Interviewer: The target is the divalent-cation tolerance protein CutA, from bacteria, and the binder is a nanobody.
Target sequence: MSDLEASAKHIVFFITTASAEEGERIARSLLEERLAACVNIVPAVRSFFWWEGKVQEEAEVLLIGKGRADLFPKVQGLVRALHSYTVPEIISFPITSGLPDYLSWIDDSTLPPGFR
Starting nanobody: EVQLQASGGGLVQAGGSLRLSCAASGRTSDLYAIAWFRQAPGKEREFVTAIILDTGLTSYTDSVKGRFTISRDNAKNTVYLEMNSLKPEDTAVYYCATKPKNPTPESYRAKGFAYWGQGTQVTVSS

Modelled complex:
Amino acid sequence: MSDLEASAKHIVFFITTASAEEGERIARSLLEERLAACVNIVPAVRSFFWWEGKVQEEAEVLLIGKGRADLFPKVQGLVRALHSYTVPEIISFPITSGLPDYLSWIDDSTLPPGFR
Amino acid sequence: EVQLQASGGGLVQAGGSLRLSCAASGRTSDLYAIAWFRQAPGKEREFVTAIILDTGLTSYTDSVKGRFTISRDNAKNTVYLEMNSLKPEDTAVYYCATKPKNPTPESYRAKGFAYWGQGTQVTVSS
């Protein structure tokens, strides 16, 4: 089996929130549940999208999480429960390569509490 | 379609305890999660805690961790909020709301918490 087939172990994921307070709450919950190793918060994005036949614009906040791919279903469940939107943006991308010590840190930071 | 009834509020001294209930009736098969929010006078409504009904997974805002516990009784379609070590800053009207499994939004970014119950007043005196 190629290493590319195993490369889906780590992910970067995006979550868009309506406000900084929502973004911080979701980020803290993900870390406390050990579902992410790190969450960056980009405090201001402008989102343009089609709705009801016209382009709308909203000010939003972008969360960039790093974690394990096998935990992403739990990330989706927790974020969906906390998120103010009915259908939030929760998407992920595989990390195809990275600094080995950083990838190991992702693994260490997403172990159940008590393994550290 | 879903009705929520929040109850259990009251007046309590700082350091005291209260238990709130959120009972759901109607089309309860569509419930994914129940959350508690609170609103103090002159402030915006803020998130307190939530529970995913199928898994029991919980989340808490920082200011209530270790003091508040959310739990569920799925057979009764009821969620409880045990509030211990209450502080004057916990004074607010507490509301429960639900996250549906199958939302029918006017927009994907529409508010996803629905079926807000009437609030129950919690007052913590110093």
All structures and binding effects discussed here are computed, not measured, and they may be mistaken.

Interviewer: The first candidate is K101Q + R109G + A110R + K111R, all in the binder's CDR3 loop. How does it compare with the starting design, which is the current lead?

Designer: It is predicted to destabilize the complex badly, so the starting design stays the lead. There, R109 forms a salt bridge with the target's E60 and lies against F49 and Y85. A110 pairs backbone to backbone with T86, K101 uses its backbone to hydrogen-bond R80, and K111 has only slight contact. The model can't place the mutated binder reliably, so its new contacts are unknown. A likely contributor is R109G, which removes a positive charge facing a negative one, but four mutations came together.

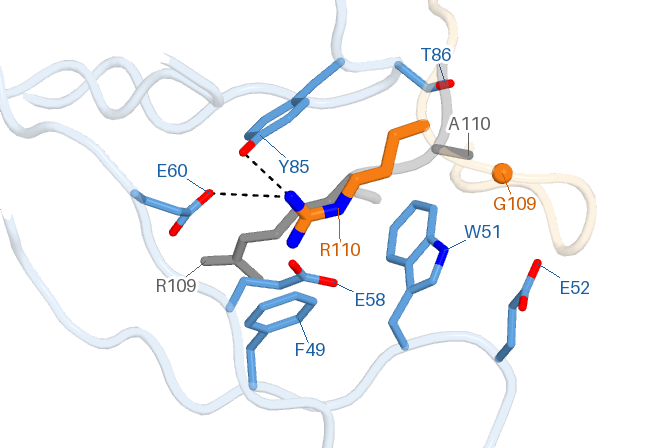
R109G and A110R near target residues F49, E60, Y85 and T86, with the old side chains gray, the new ones orange and the target blue. In every panel, a dashed line is a polar contact in that particular model; the text goes by what most predictions agree on, which may be fewer bonds.

Interviewer: Next is A50V + R109N, one mutation in CDR2 and one in CDR3. What happens?

Designer: Predicted affinity decreases sharply, and the lead is unchanged. A50 only grazes the target's L82, whereas R109 has the salt bridge to E60. Asparagine is polar but uncharged, so it can't replace that bridge, which is my best guess at the cause. No dependable pose comes back to confirm it, and A50V isn't tested alone.

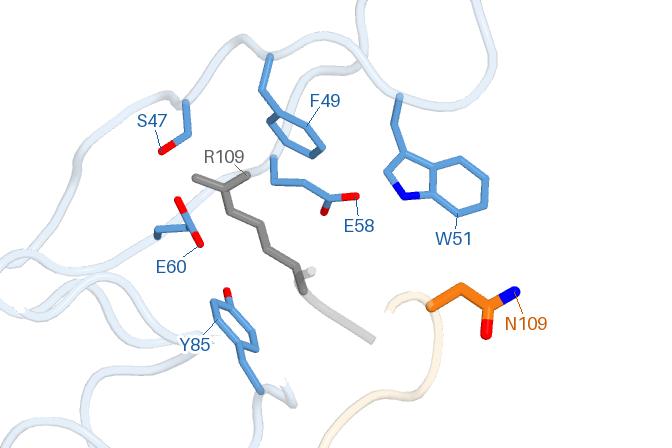
R109N, laid onto the earlier design's pose, near target residues F49, E60 and Y85.

Interviewer: What about K101Y + S107E, both in CDR3?

Designer: This one ranks far worse, and neither mutation is kept. In the lead, S107 rests on the target's W51 and its backbone hydrogen-bonds T86, while K101 contacts R80 through its backbone. E107 would bring a negative charge up to the aromatic face of W51, plausibly a poor match. The new arrangement is too uncertain to read, and K101Y may share the blame.

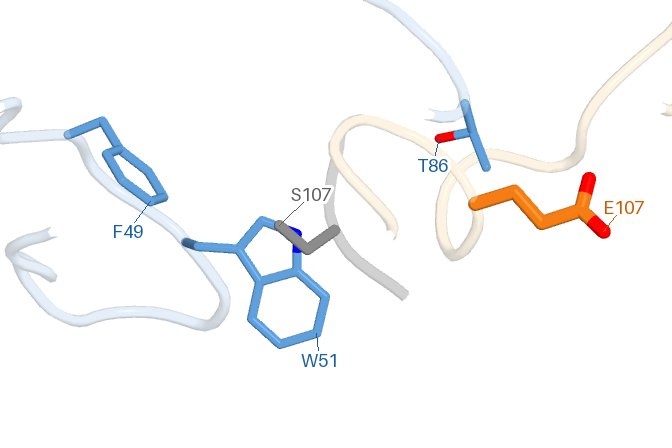
S107E, laid onto the earlier design's pose, near target residues W51 and T86.

Interviewer: Now A33L in CDR1 with S59G in CDR2: A33L + S59G. How does the pair fare?

Designer: It is predicted to weaken binding by a large margin, so the lead holds. S59 hydrogen-bonds the target's S29 and also touches L82. Glycine has no side chain, so it can do neither in the same way. A33 makes slight contact with A81, where leucine is bulkier. Losing the serine's hydroxyl is a reasonable suspect, though the model offers no trustworthy pose and the two effects can't be separated.

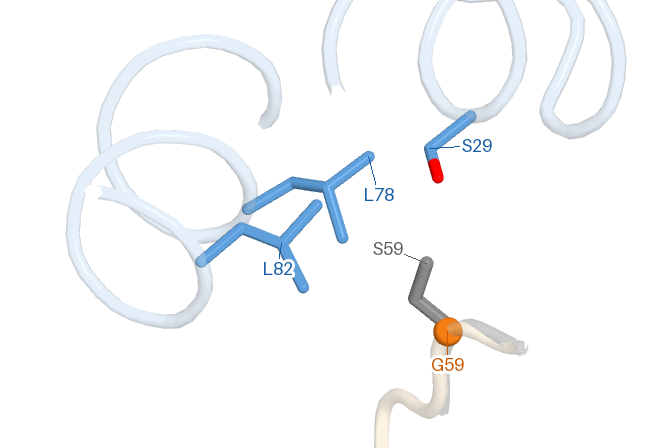
S59G, laid onto the earlier design's pose, near target residues S29 and L82.

Interviewer: The next candidate is A110L + F113Y, towards the end of CDR3. Does the target accept it?

Designer: The prediction says no: the complex is strongly destabilized, and the lead remains. A110 pairs with T86 through backbone alone, and F113 lies loosely along A81, L82, H83 and S84. L110 adds nonpolar bulk and Y113 adds a hydroxyl. Either could disturb the fit, but the contacts don't show which, because the mutated complex isn't modelled with confidence.

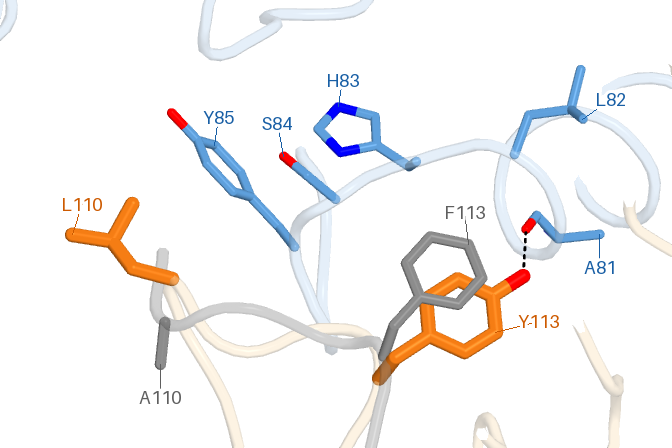
A110L and F113Y near target residues A81, L82, H83, S84 and Y85.

Interviewer: Then comes L57V + R109E, in CDR2 and CDR3. What is the effect?

Designer: Predicted affinity falls steeply, and nothing is carried forward. L57 sits on the target's L78, and valine is a shorter version of the same nonpolar side chain. R109E is the more drastic swap: it turns the partner of E60 into a second negative charge, so attraction would probably become repulsion. That is an inference, since no firm pose emerges for the pair.

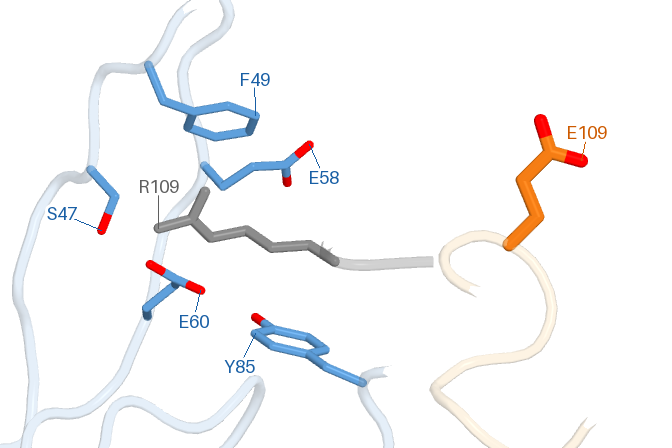
R109E, laid onto the earlier design's pose, near target residues F49, E58, E60 and Y85.

Interviewer: Let's take Y108S + F113M, again in CDR3.

Designer: It ranks far worse than the current lead, which stays in place. Y108 lies against the target's V87 and makes backbone hydrogen bonds to T86 and V87, while F113 has light contact with the stretch from A81 to S84. Both mutations remove an aromatic ring, and that loss of surface may be what hurts. The model gives no settled pose, so the two can't be told apart.

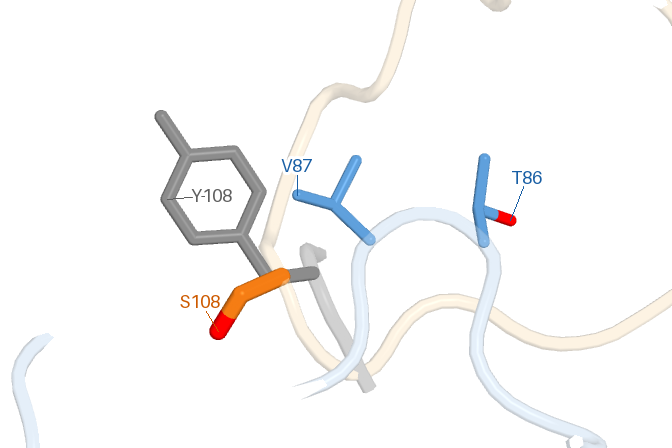
Y108S near target residues T86 and V87.

Interviewer: I52L + P103L looks milder, with one mutation in CDR2 and one in CDR3. Is it?

Designer: Not according to the prediction, which has the complex strongly destabilized; the lead is kept. I52 fits against the target's A81, and P103 lightly touches R80 and T86. Leucine matches isoleucine in size but branches differently, and replacing proline frees a stiff point in the loop. Either might matter. The contacts don't explain such a large drop, and the new binding mode is unclear.

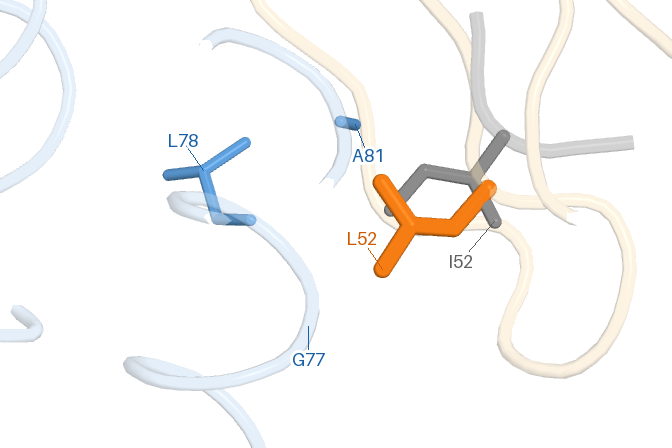
I52L near target residues G77, L78 and A81.

Interviewer: The next candidate spreads along CDR3: K99Q + P100W + R109L + F113T. How does it do?

Designer: It is predicted to weaken binding severely, and the lead doesn't change. K99's side chain hydrogen-bonds the backbone of the target's H83 and Y85, P100's backbone bonds to R80, and R109 bridges to E60. Q99 is shorter and uncharged, and L109 has no charge to offer E60. Loss of charge is the likeliest thread, but with four mutations and no reliable pose it can't be pinned to one of them.

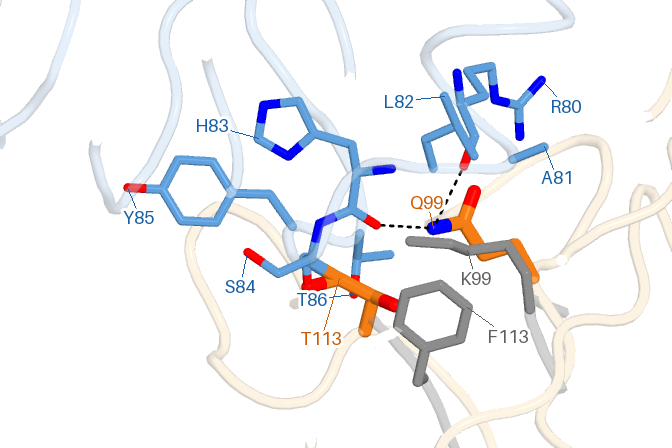
K99Q and F113T near target residues R80, L82, H83, S84 and Y85.

Interviewer: And Y32K + R109L, pairing CDR1 with CDR3?

Designer: Predicted affinity drops heavily, and the lead survives again. Y32's side chain hydrogen-bonds the backbone of the target's G77 and lies on R80 and A81. K32 would bring a positive charge close to R80, which is also positive, while L109 gives up the charge that answers E60. Both look unfavorable on charge grounds, though the pose isn't dependable enough to weigh one against the other.

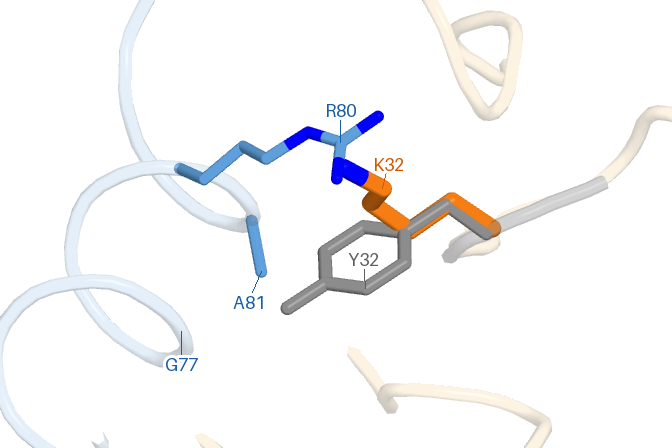
Y32K, laid onto the earlier design's pose, near target residues G77, R80 and A81.

Interviewer: Next is I52V + P100Q + K101R + A110H, one mutation in CDR2 and three in CDR3. What does the model say?

Designer: This candidate is predicted to strengthen binding, and it becomes the current lead. V52 moves its contact from the target's A81 to L78, and L57 now also reaches K74. R101 keeps the backbone hydrogen bond to R80, Q100 only brushes R80, and H110 still bonds T86 through its backbone. Y108 gains contact with W51 as S107 loses it. The added nonpolar contact around CDR2 may help, but no single mutation can be credited.

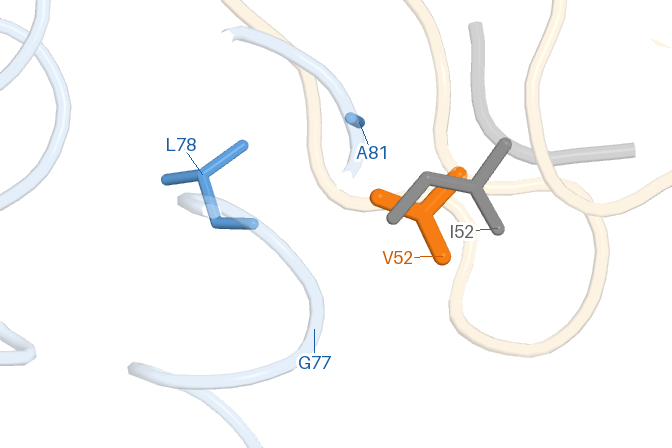
I52V near target residues G77, L78 and A81.

Interviewer: On that lead, T55D + S107A changes CDR2 and CDR3. Better or worse?

Designer: It ranks better and takes over as the lead. T55 had no steady contact, while D55 forms a salt bridge with the target's K74, a natural pairing of opposite charges. A107 keeps a light touch on W51. Elsewhere, R109 gains a salt bridge with E58 and a backbone pairing with T86, while Y108 loses its contacts with W51 and V87. The new charge pairs probably contribute, though the shares of T55D and S107A are unknown.

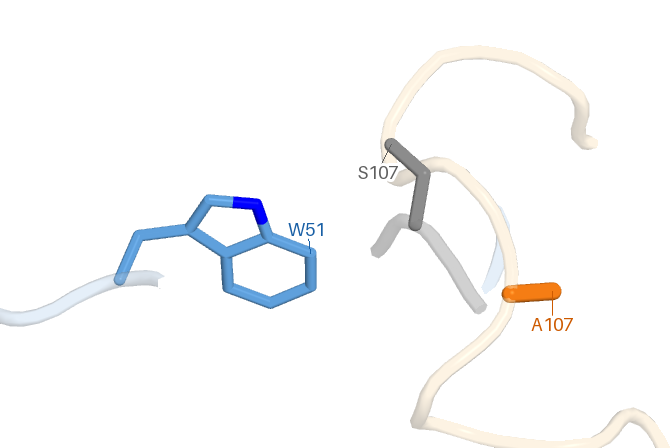
S107A near target residue W51.

Interviewer: Now R101L + H110A, both in CDR3. Where does that leave us?

Designer: With the same lead, because this candidate is predicted to destabilize the complex greatly. L101 retains the backbone hydrogen bond to R80, so that contact isn't the problem. H110 had been hydrogen-bonding the target's E58 and lying on Y85; A110 keeps only a backbone pairing with T86. R109 also loses its bridge to E58. Weaker engagement of E58 is a plausible reason, although R101L may contribute.

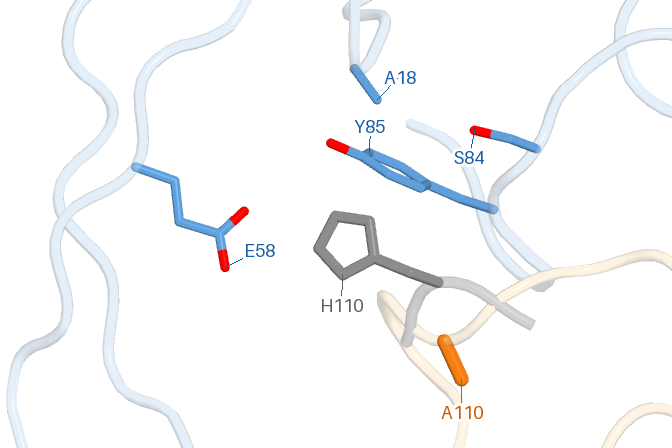
H110A near target residues E58 and Y85.

Interviewer: What about Y32F + Q100W + R101E + A107W, which adds two tryptophans?

Designer: It ranks worse, plainly though not drastically, and the lead stands. W107 gains contact with the target's W51, and E101 keeps its backbone bond to R80. Against that, F32 lacks the hydroxyl that bonded G77's backbone, W100 loses its backbone bond to R80, and K99 no longer bonds Y85's backbone. The extra aromatic contact perhaps fails to repay those lost hydrogen bonds, but the mutations' shares are unclear.

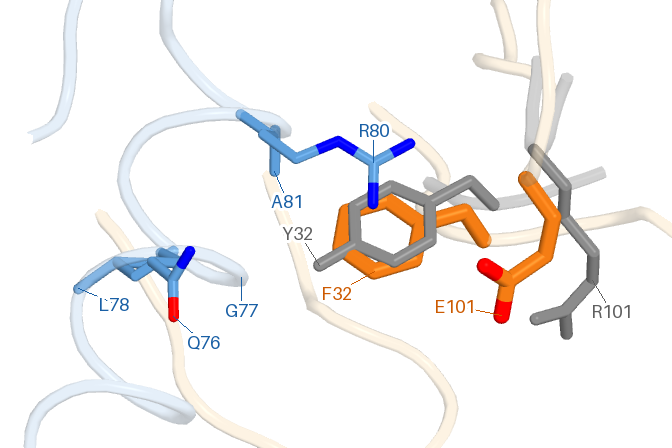
Y32F and R101E near target residues G77, L78, R80 and A81.

Interviewer: Next, Y32F + D55E + L57F + G112L, spanning all three CDRs. What is the verdict?

Designer: Predicted binding weakens drastically, so nothing is adopted. In the lead, D55 bridges to the target's K74, L57 covers E33, K74 and L78, and G112 pairs backbone to backbone with S84. D55E keeps the charge but lengthens the side chain, while F57 and L112 add bulk. Crowding at G112 is one possible cause. The model finds no convincing pose, so this stays a guess.

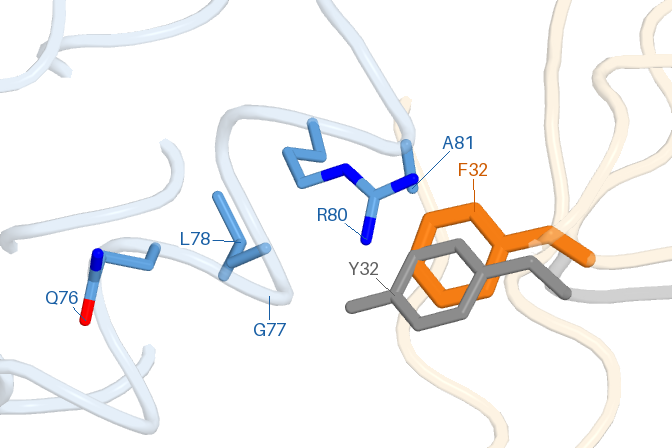
Y32F near target residues G77, L78, R80 and A81.

Interviewer: Then K111R + F113G, near the end of CDR3?

Designer: This candidate is predicted to destabilize the complex, by a moderate amount, and the lead is retained. R111 keeps the positive charge and still grazes the target's S84. F113 had light contact with A81, L82 and H83; G113 only brushes T86. R109 also loses its salt bridge to E58 and its backbone pairing with T86. Removing the phenylalanine's whole side chain may loosen this end of the loop, though K111R isn't ruled out.

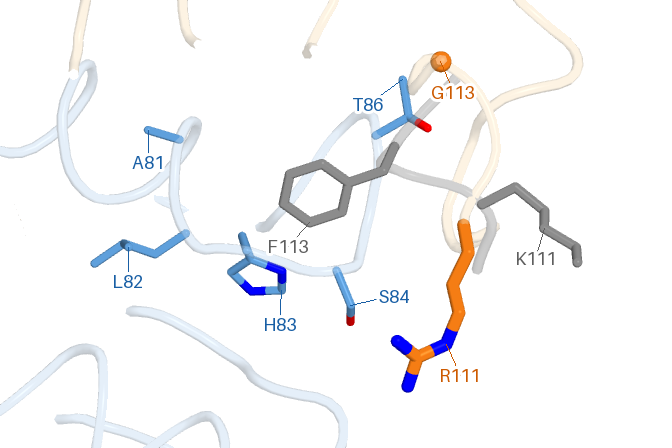
K111R and F113G near target residues A81, L82, H83, S84 and T86.

Interviewer: N102Y + T104D sits in the middle of CDR3. Does it matter?

Designer: It does: predicted affinity increases, and both mutations join the lead. The contacts don't explain why. Neither N102 nor Y102 touches the target steadily, D104 brushes T86 just as T104 did, and R109 even loses a backbone hydrogen bond to T86. An effect within the loop itself is possible, but nothing here demonstrates it.

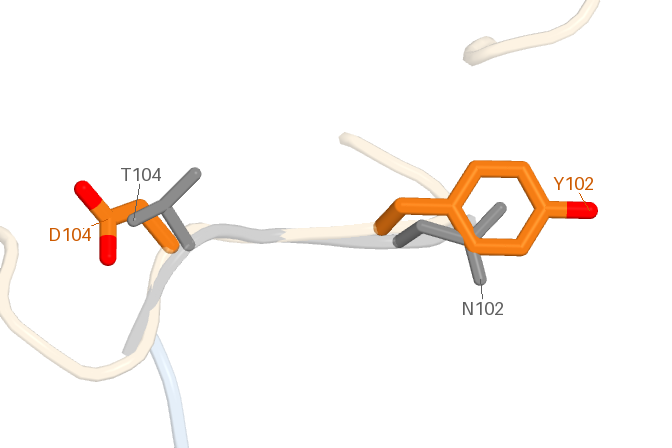
N102Y and T104D, with no target residue close enough to be drawn.

Interviewer: And Y32L + Y108H, in CDR1 and CDR3?

Designer: It is predicted to stabilize the complex and becomes the current lead. L32 gives up the hydrogen bond to G77 and keeps only its contact with the target's R80. H108 lightly touches W51 and T86, without Y108's backbone bond to T86. Meanwhile, the unmutated T58 gains hydrogen bonds to E33, and D62 no longer sits near the like-charged E32. Those shifts may outweigh the losses, but how the two mutations bring them about isn't clear.

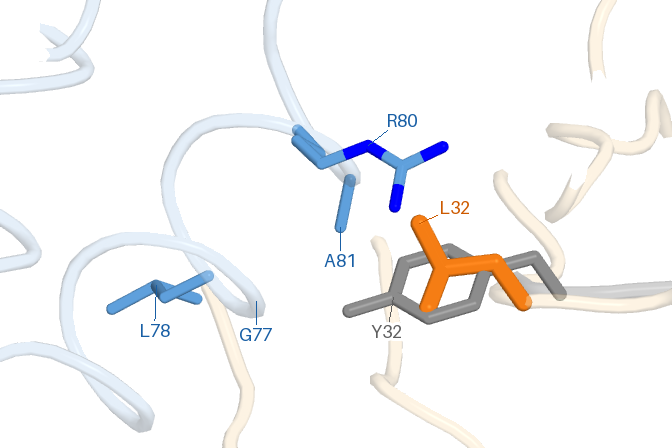
Y32L near target residues G77, L78, R80 and A81.

Interviewer: So which design finishes as the overall best?

Designer: That last one, which ranks far better than the start, with a confidently modelled interface.
Final nanobody: EVQLQASGGGLVQAGGSLRLSCAASGRTSDLLAIAWFRQAPGKEREFVTAIVLDDGLTSYTDSVKGRFTISRDNAKNTVYLEMNSLKPEDTAVYYCATKQRYPDPEAHRHKGFAYWGQGTQVTVSS

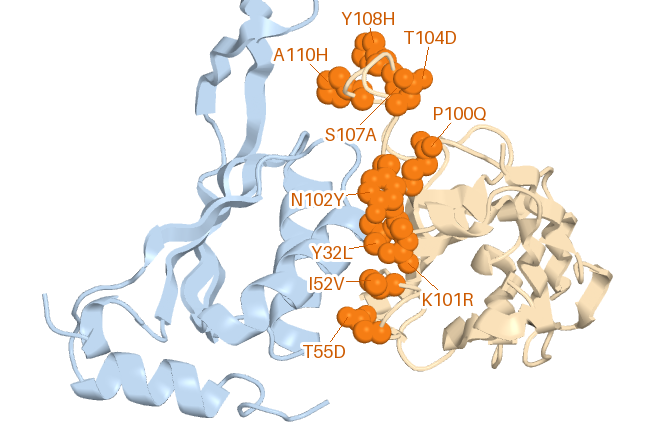
The whole final complex, with the target pale blue, the binder pale orange and the side chains that differ from the start shown as orange spheres.

Interviewer: What, then, does this target want from a binder?

Designer: Above all, the predictions favor a positive charge at R109, facing the target's E58 and E60. Glycine, asparagine, leucine and glutamate there all accompany large predicted losses, though always with other mutations. Beside it, H110 suits E58 and Y85, while position 107 seems to prefer something small, such as serine or alanine, over glutamate or tryptophan.

In CDR2, modest nonpolar side chains at 52 and 57 suit L78, and S59 supplies a small hydroxyl for S29. D55 is favored too, although its bridge to K74 isn't among the final contacts. K99 reaches the backbone of H83 and Y85, and the backbones of Q100 and R101 hold R80, so the loop's path matters as well as its side chains. G112 pairs with S84 and is best left small.

Position 32 accepts leucine in the final setting, while lysine near R80 looks risky. Position 108 tolerates tyrosine or histidine, but serine fares badly in its one pairing. F113 is worth keeping, since every replacement comes with a predicted loss. In short, the predictions favor positive charge towards E58 and E60, compact nonpolar contact at L78, and no bulky or wrongly charged additions where the loop runs close to the target. Most of these mutations were tested in company, so each lesson is a lead to test singly.